Client: The target is 3-hydroxyacyl-[acyl-carrier-protein] dehydratase from Bacteroidota: MLIPHFYSVKEFNFTDNQLKSIIELNPEHDVFKGHFPNNPVTPGVCMLQILKELTEQATNTNLFIKECSNVKFMALINPEVNPILEITIDINPLEENFKIKASASFNETVALKVNALLTQQL

The starting nanobody, numbered sequentially along its chain, is: QVQLVESGGGLVQAGGSLRLSCVVSGSISRGDYLGWYRQAPGKQRELVAAILYYGVKIYVDSVKGRFTISKDNAKKTVYLQMNSLKPEDTADYFCNLINLADGGKSVWGQGTQVTVSS

This is the structural model for those sequences.
Amino acid sequence: MLIPHFYSVKEFNFTDNQLKSIIELNPEHDVFKGHFPNNPVTPGVCMLQILKELTEQATNTNLFIKECSNVKFMALINPEVNPILEITIDINPLEENFKIKASASFNETVALKVNALLTQQL
Amino acid sequence: QVQLVESGGGLVQAGGSLRLSCVVSGSISRGDYLGWYRQAPGKQRELVAAILYYGVKIYVDSVKGRFTISKDNAKKTVYLQMNSLKPEDTADYFCNLINLADGGKSVWGQGTQVTVSS
């Protein structure tokens, strides 16, 4: 895991190559004290790490991010206001790799969309 | 204490190039994520490119093939080479460091403005 106690998985449902998960960010985590002081915003690279880790859990495979494409940050994720994120990841096997299409939302607001290629080998 | 200072922004015509630099003062560890973000007026700060702690370089789709992130460990400097610049690349560009070994603490620079004229 990237950082202990950064988030917890509340729901995890992987069927038909689609993961639907609910996670909870820890708003008191030290990451948010530096990003940004008095204005906590979840770092984009931490969101990418979460998406990778959820995919590893769904596939029971150690993975590395090889490429990210179509990365859009559509809303700020303030962990004090919106700590609960709905995560959807379409996970498509491609030889020994996984091609994913992921989104993260809070309430009805889509905050992040990502296409990525995850590999078992660097 | 880690501090980040960006430089290299400016005014450039579409199709031109700029190289941004981010000088890191203090210690950089193997667990650090290093990245460039940008923020256009009235828009959210978004990831542009990152170097993950295992050395893999990540680019958002809109800059892939045009931008290159790199680092020089001896100079403690992270670079963003921006080629084939477009007006939509106009933004404030920010350097970011996330230190995994220190509880994932995040450090930001003050930013450098890039303006691309048509």
């Amino acid at each position: 895991m990237l950082i202990p106690h950064f988030y917890s998985v509340k729901e995890f449902n992987f069927t038909d190559n689609q993961l639907k998960s609910i996670i909870e960010l820890n708003p008191e985590h030290d990451v948010f004290k530096g990003h940004f002081p008095n204005n906590p915003v979840t770092p984009g690279v931490c969101m990418l790490q979460i998406l990778k880790e959820l995919t590893e859990q769904a596939t029971n495979t150690n993975l590395f991010i090889k490429e990210c494409s179509n990365v859009k940050f559509m809303a700020l994720i303030n962990p004090e206001v919106n700590p609960i994120l709905e995560i959807t990841i379409d996970i498509n096997p491609l030889e020994e790799n996984f091609k994913i299409k992921a989104s993260a939302s809070f309430n009805e607001t889509v905050a992040l969309k990502v296409n990525a290629l995850l590999t078992q080998q660097l | 204490q880690v501090q980040l200072v960006e430089s290299g922004g400016g005014l450039v015509q579409a199709g031109g190039s700029l190289r941004l630099s981010c000088v890191v003062s203090g210690s950089i560890s193997r667990g650090d994520y290093l990245g460039w973000y940008r923020q256009a007026p009235g828009k959210q700060r978004e990831l542009v490119a990152a170097i993950l702690y295992y050395g893999v370089k990540i680019y958002v789709d809109s800059v892939k093939g045009r931008f290159t992130i790199s680092k020089d460990n001896a100079k403690k400097t992270v670079y963003l080479q921006m080629n084939s610049l477009k007006p939509e690349d106009t933004a404030d560009y920010f350097c970011n460091l996330i230190n995994l070994a220190d509880g994932g603490k995040s450090v930001w620079g003050q930013g450098t403005q890039v303006t691309v004229s048509s």

Consultant: Every structure and binding effect here comes from computation rather than measurement.

Client: The first mutant is S29T+Y54D. S29 in CDR1 has no steady target contact, while Y54 in CDR2 packs against target F64 and L122 and hydrogen-bonds to the backbone of I65.

Consultant: Computed binding goes down, and no reliable pose emerges. Replacing an aromatic ring with a charge beside hydrophobic residues may be costly, but this pair cannot separate the mutations.

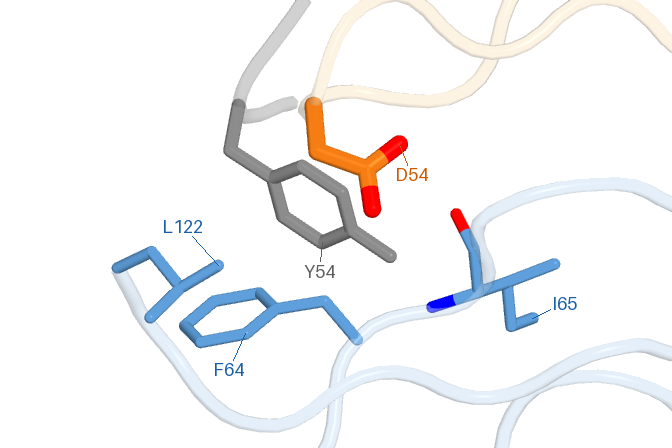
Y54D is shown near target F64, I65 and L122, with the old side chain gray, the new one orange and target residues blue. These views use one predicted model apiece and draw its polar contacts as dashes; the description keeps to bonds found in a majority of the models.

Client: What about I58K+L100I? I58 in CDR2 rests on target C68, and L100 in CDR3 on target L2 and I3.

Consultant: This lowers computed binding and leaves the pose uncertain. Lysine brings charge to a nonpolar contact, and isoleucine branches closer to the backbone than leucine. Either could spoil the fit.

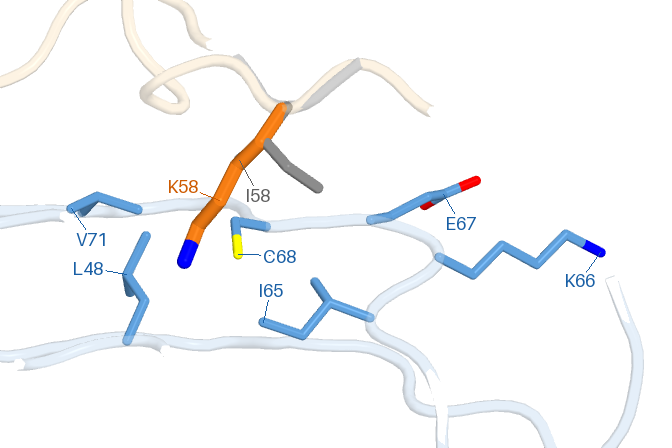
I58K is overlaid on the parent's pose near target L48, I65, C68 and V71.

Client: And Y59R? This CDR2 tyrosine only grazes target C68 and S69.

Consultant: Computed binding stays about level, so the parent stays. Arginine just brushes target V71, and although some contacts shift elsewhere, position 59 seems too peripheral to matter much.

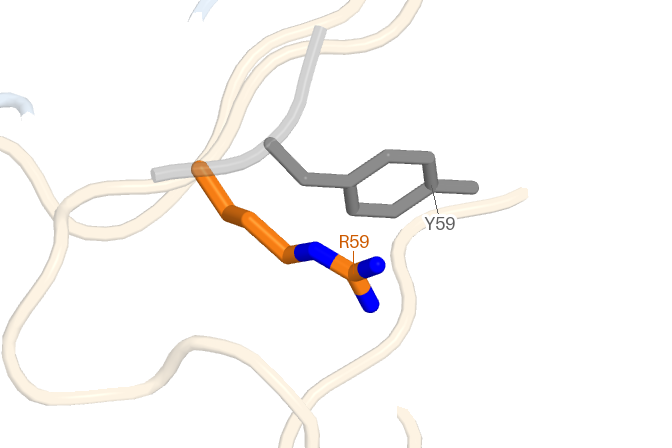
Y59R is shown with no target residue close enough to draw.

Client: Y53H changes a CDR2 residue in faint contact with target Q49. What happens?

Consultant: Down goes computed binding, with no dependable pose. So light a contact doesn't explain the loss; perhaps the tyrosine supports the shape of its own loop.

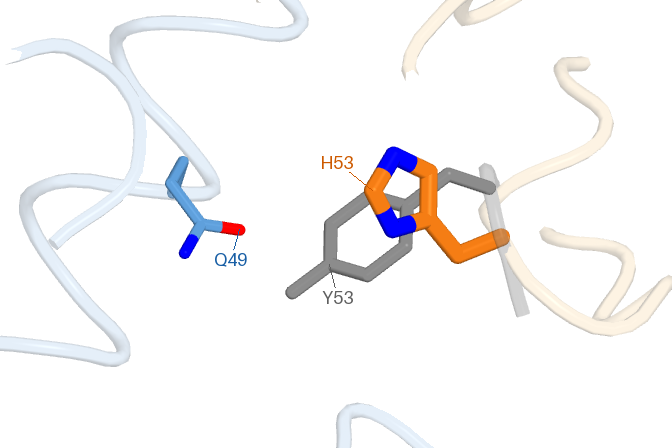
Y53H is overlaid on the parent's pose beside target Q49.

Client: How does I58H do, replacing the isoleucine against target C68?

Consultant: Computed binding falls, and the complex has no convincing pose. As a single mutation, it suggests that this spot on the target's strand prefers an aliphatic side chain to a polar ring, which would also fit the lysine mutant.

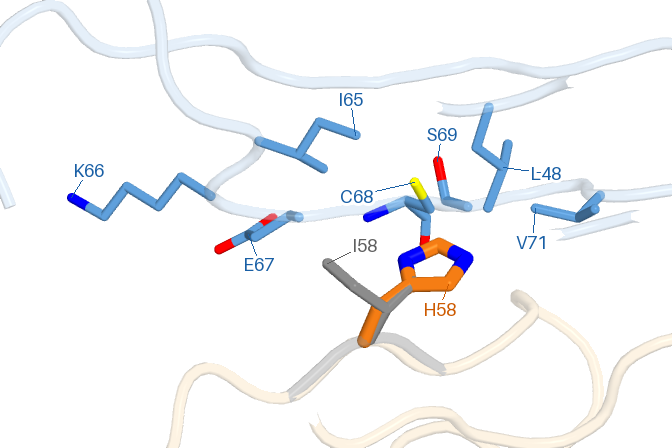
I58H is overlaid on the parent's pose near target L48, I65, C68 and V71.

Client: Take L100Y+G104N, both in CDR3. L100 lies against target L2 and I3, and G104 skims target I3 and V31.

Consultant: The pair sends computed binding down, again without a trustworthy pose. Both add bulk and might crowd the loop against the target, though I cannot single out either.

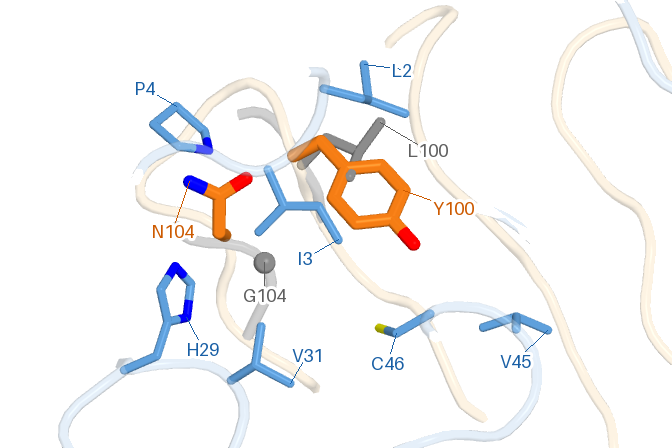
L100Y+G104N is shown near target L2, I3, H29 and V31.

Client: What does Y54N do? It removes the ring against target F64 and L122, the residue that also bonds to the I65 backbone.

Consultant: Computed binding goes up, making this the new parent. N54 only lightly touches target I65. In the binder's framework, D61 gains a hydrogen bond to the target's V71 backbone, while Q44 loses its bond to the M74 backbone. The ring is evidently dispensable, and a smaller residue may let the nanobody settle better.

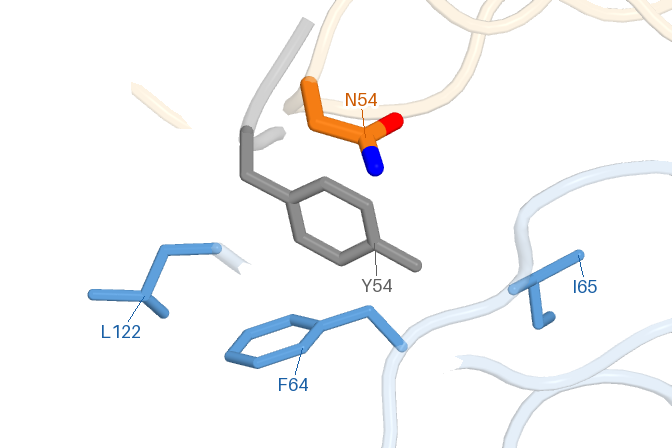
Y54N is shown near target F64, I65 and L122.

Client: Next is G103S, at a CDR3 glycine that hardly reaches target I3, P4 and H29.

Consultant: There is little change in computed binding, and the mutation is not kept. Serine only grazes target H29 and D30, with contacts traded elsewhere. There appears to be room for it but little to grip.

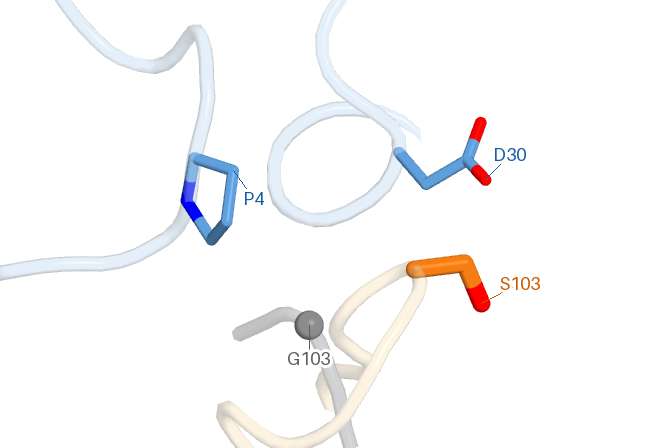
G103S is shown near target P4 and D30.

Client: And S106V? In the parent, this CDR3 serine sits against target V31.

Consultant: Computed binding goes up sharply, and this becomes the parent. V106 packs against target V31 and G34, and the pose shifts. Binder Y37 now hydrogen-bonds to target H35, L52 meets target V45, and V56 meets target I65, while binder Y37 and Q44 give up some earlier contacts. A compact hydrophobic group probably suits this patch better than a hydroxyl and helps reseat the whole interface.

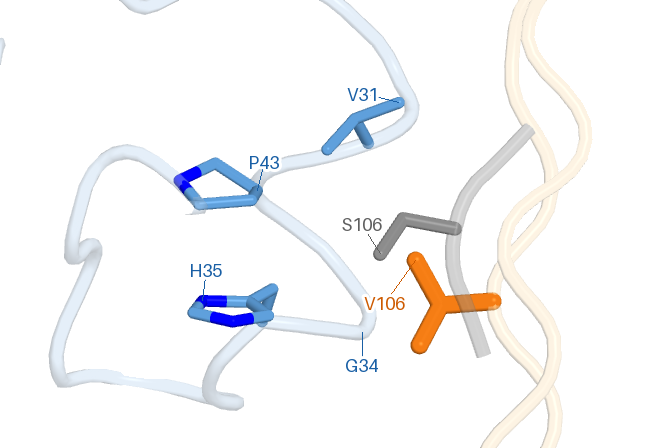
S106V is shown near target V31, G34, H35 and P43.

Client: Consider Y33L+I98W. Y33 in CDR1 packs against target V45 and hydrogen-bonds to Q49; I98 in CDR3 touches target P43.

Consultant: The result is a large drop in computed binding. L33 keeps target V45 but not the hydrogen bond, and W98 spreads over target V31, H35 and P43. The binder contacts just gained or held by Y37 with H35, L52 with V45 and V106 with V31 disappear. Tryptophan may be displacing its neighbors, though the leucine could contribute too.

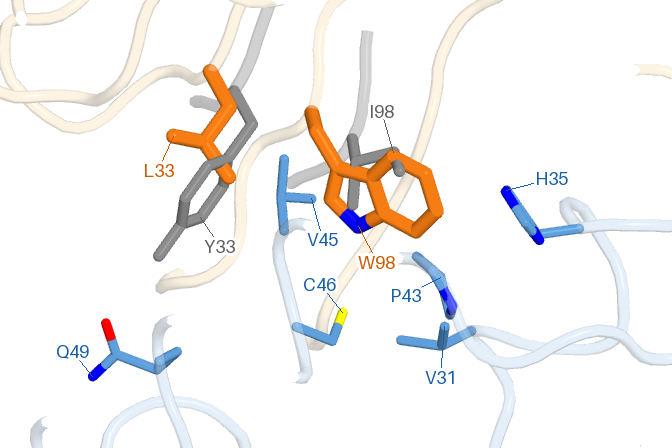
Y33L+I98W is shown near target V31, H35, P43, V45 and Q49.

Client: What about Y33F alone, removing the hydroxyl from the residue that contacts target V45 and Q49?

Consultant: Computed binding holds roughly steady, and the parent keeps tyrosine. F33 still packs against target V45 without bonding to Q49, so the ring seems to matter more than the hydrogen bond.

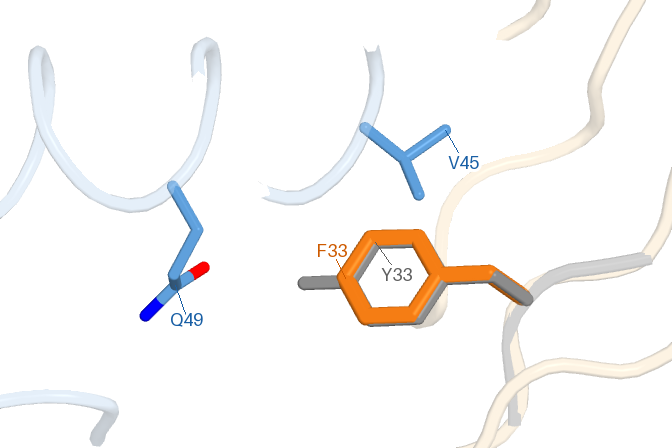
Y33F is shown beside target V45 and Q49.

Client: V106T alters the valine lying against target V31 and G34. How does it fare?

Consultant: Computed binding goes down steeply. T106 retains target G34 but loses V31. Binder W108 picks up target H35, while Y37 loses its bond to that histidine and L52 leaves target V45. Threonine has nearly valine's shape, so polarity is the likely problem.

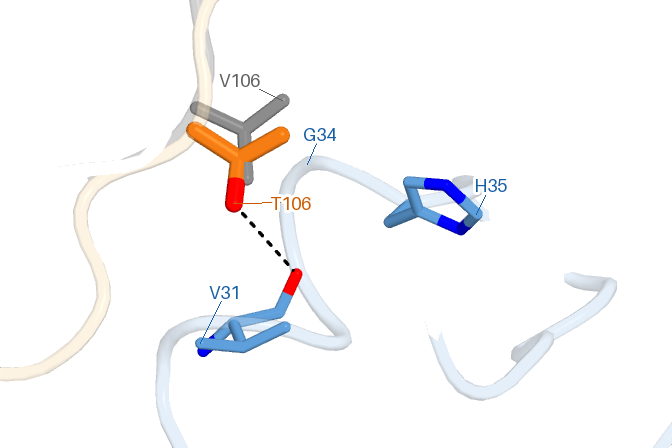
V106T is shown near target V31, G34 and H35.

Client: Now N54D+V106S. In this parent, N54 hydrogen-bonds to the target's I65 backbone, and V106 contacts target V31 and G34.

Consultant: Computed binding falls a long way, and no pose is reliable. Losing the valine probably costs much of that. However, this mutant is simply the starting sequence with Y54D, so aspartate also seems unfavorable in that background.

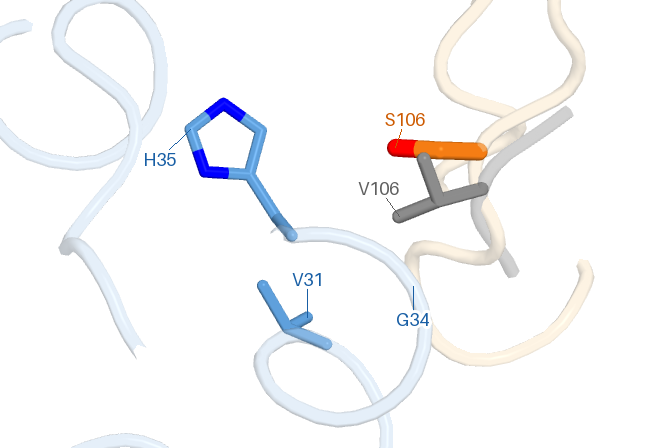
V106S is shown near target V31, G34 and H35.

Client: How about V56S, at the CDR2 valine resting on target I65 and K66?

Consultant: That takes computed binding down. S56 trades the packing for a hydrogen bond to the target's K66 backbone, and binder K64 loses its bond to the target's S69 backbone. The new polar contact apparently does not repay the lost nonpolar one.

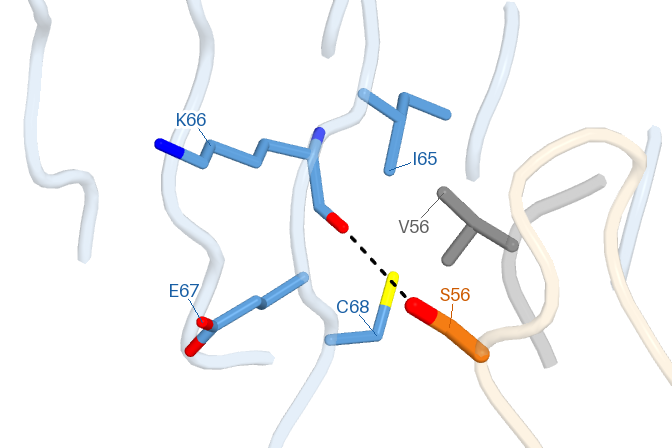
V56S is shown beside target I65, K66, E67 and C68.

Client: V106I adds one carbon to the side chain against target V31 and G34. What follows?

Consultant: A big decline in computed binding. I106 touches target G34 and H35 but no longer V31, and binder L52 loses target V45. Being hydrophobic is not enough: alongside serine and threonine, this suggests a site selective for both size and polarity.

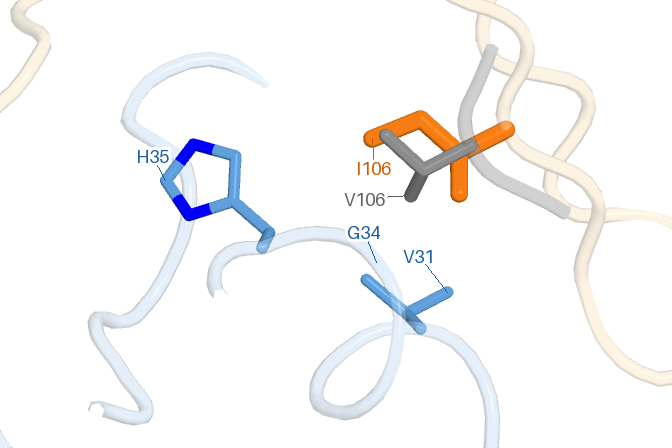
V106I is shown near target V31, G34 and H35.

Client: What of N54D+V56A? N54 bonds to the target's I65 backbone, and V56 packs against target I65 and K66.

Consultant: Computed binding rises, and both mutations enter the parent. D54 keeps the backbone bond and packs against target F64 and I65. A56 still touches target I65, and binder I58 reaches target F73, although binder K64 loses its bond to target S69. Alanine may let the loop sit closer while staying nonpolar. Neither mutation is isolated in this parent, but aspartate, present in earlier mutants that lost their pose, is accommodated alongside A56 and V106.

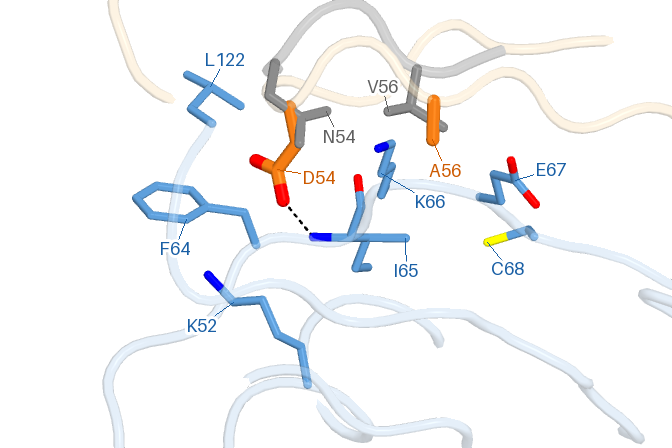
N54D+V56A is shown near target K52, F64, I65, K66 and L122.

Client: And G104S? This CDR3 glycine passes lightly by target H29, D30 and V31.

Consultant: Computed binding drops heavily. S104 presses against target D30, which by itself doesn't explain so large a loss. The loop may need glycine's tiny size or the backbone angles it permits.

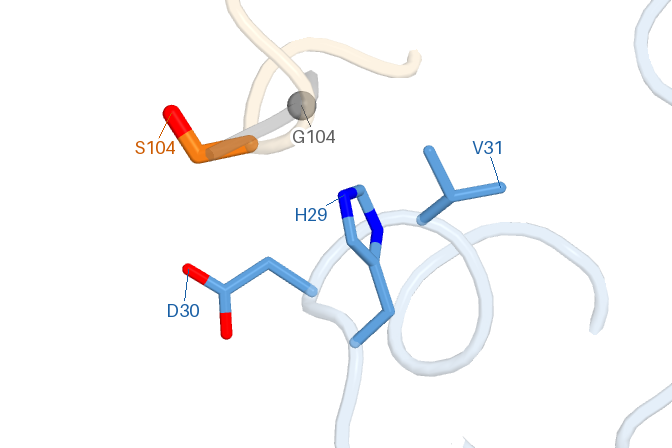
G104S is shown near target H29, D30 and V31.

Client: Then A56K+G104L, with A56 against target I65 and G104 skimming target H29, D30 and V31?

Consultant: Together they push computed binding far down, leaving no credible pose. Given the serine result, leucine at 104 is a plausible cause, but a long, charged residue at 56 may also hurt.

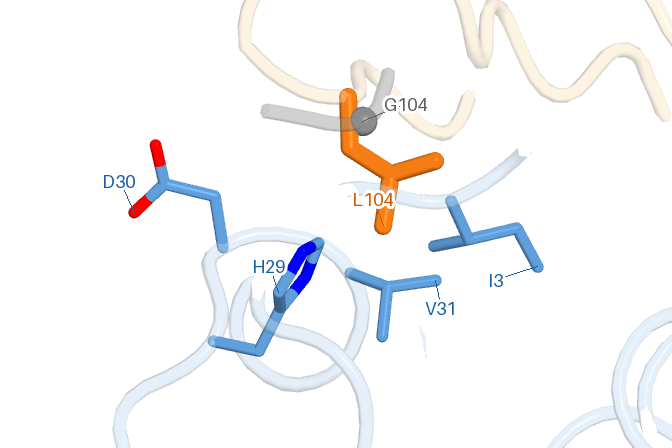
G104L is shown near target I3, H29, D30 and V31.

Client: What happens with Y33W, enlarging the residue that rests on target V45 and bonds to Q49?

Consultant: Computed binding goes down. W33 packs against target V45 and L48, but binder L52 loses those same residues and D54 loses target F64. Since phenylalanine does without the hydrogen bond, the likelier cause is the larger ring pushing CDR2 aside.

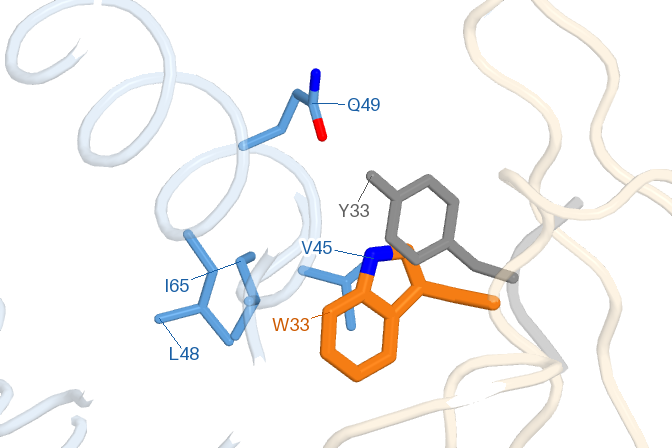
Y33W is shown near target V45, L48, Q49 and I65.

Client: Which design comes out best overall?

Consultant: The parent carrying Y54D+V56A+S106V, with a confidently modelled interface and computed binding far above the start: QVQLVESGGGLVQAGGSLRLSCVVSGSISRGDYLGWYRQAPGKQRELVAAILYDGAKIYVDSVKGRFTISKDNAKKTVYLQMNSLKPEDTADYFCNLINLADGGKVVWGQGTQVTVSS

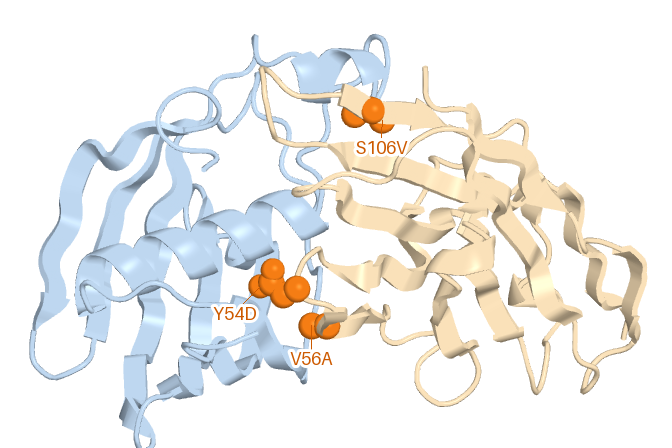
The whole final complex shows the target in pale blue and the binder in pale orange, with side chains that differ from the start as orange spheres.

Client: So what does this target want from a binder?

Consultant: The predictions favor closely fitted, mostly nonpolar contacts. The clearest preference is valine at binder 106, against target V31 and G34; serine, threonine and isoleucine all give much lower computed binding. Nearby, they favor keeping G104, with I98 on target P43 and L100 on target L2, C46 and Q49, although 98 and 100 change only in paired mutations.

Against the target's helical V45, binder 33 suits tyrosine or phenylalanine, leaving room for binder L52 on target V45, L48 and I65. Along the target strand from F64 to C68, the favored combination is a short polar residue at 54 bonding to the I65 backbone, a small nonpolar one at 56, and isoleucine at 58. Aspartate at 54 is favored only in the company of A56 and V106. Binder Y53 is worth keeping despite its faint contact, while 59 and 103 tolerate the changes tried.

The framework also carries the modelled interface. Binder Y37, R45 and W108 gather around the target's G34 to F36 stretch, L47 and V60 cover target F73, Q44 bonds to target N39, and D61 forms a salt bridge with target K72. None of these is mutated, so their importance is inferred from the structure.

The predictions argue against polar replacements at binder 56, 58 and 106, any of the side chains tried at 104, and extra bulk at 33 or 106, where new contacts come at the expense of their neighbors'.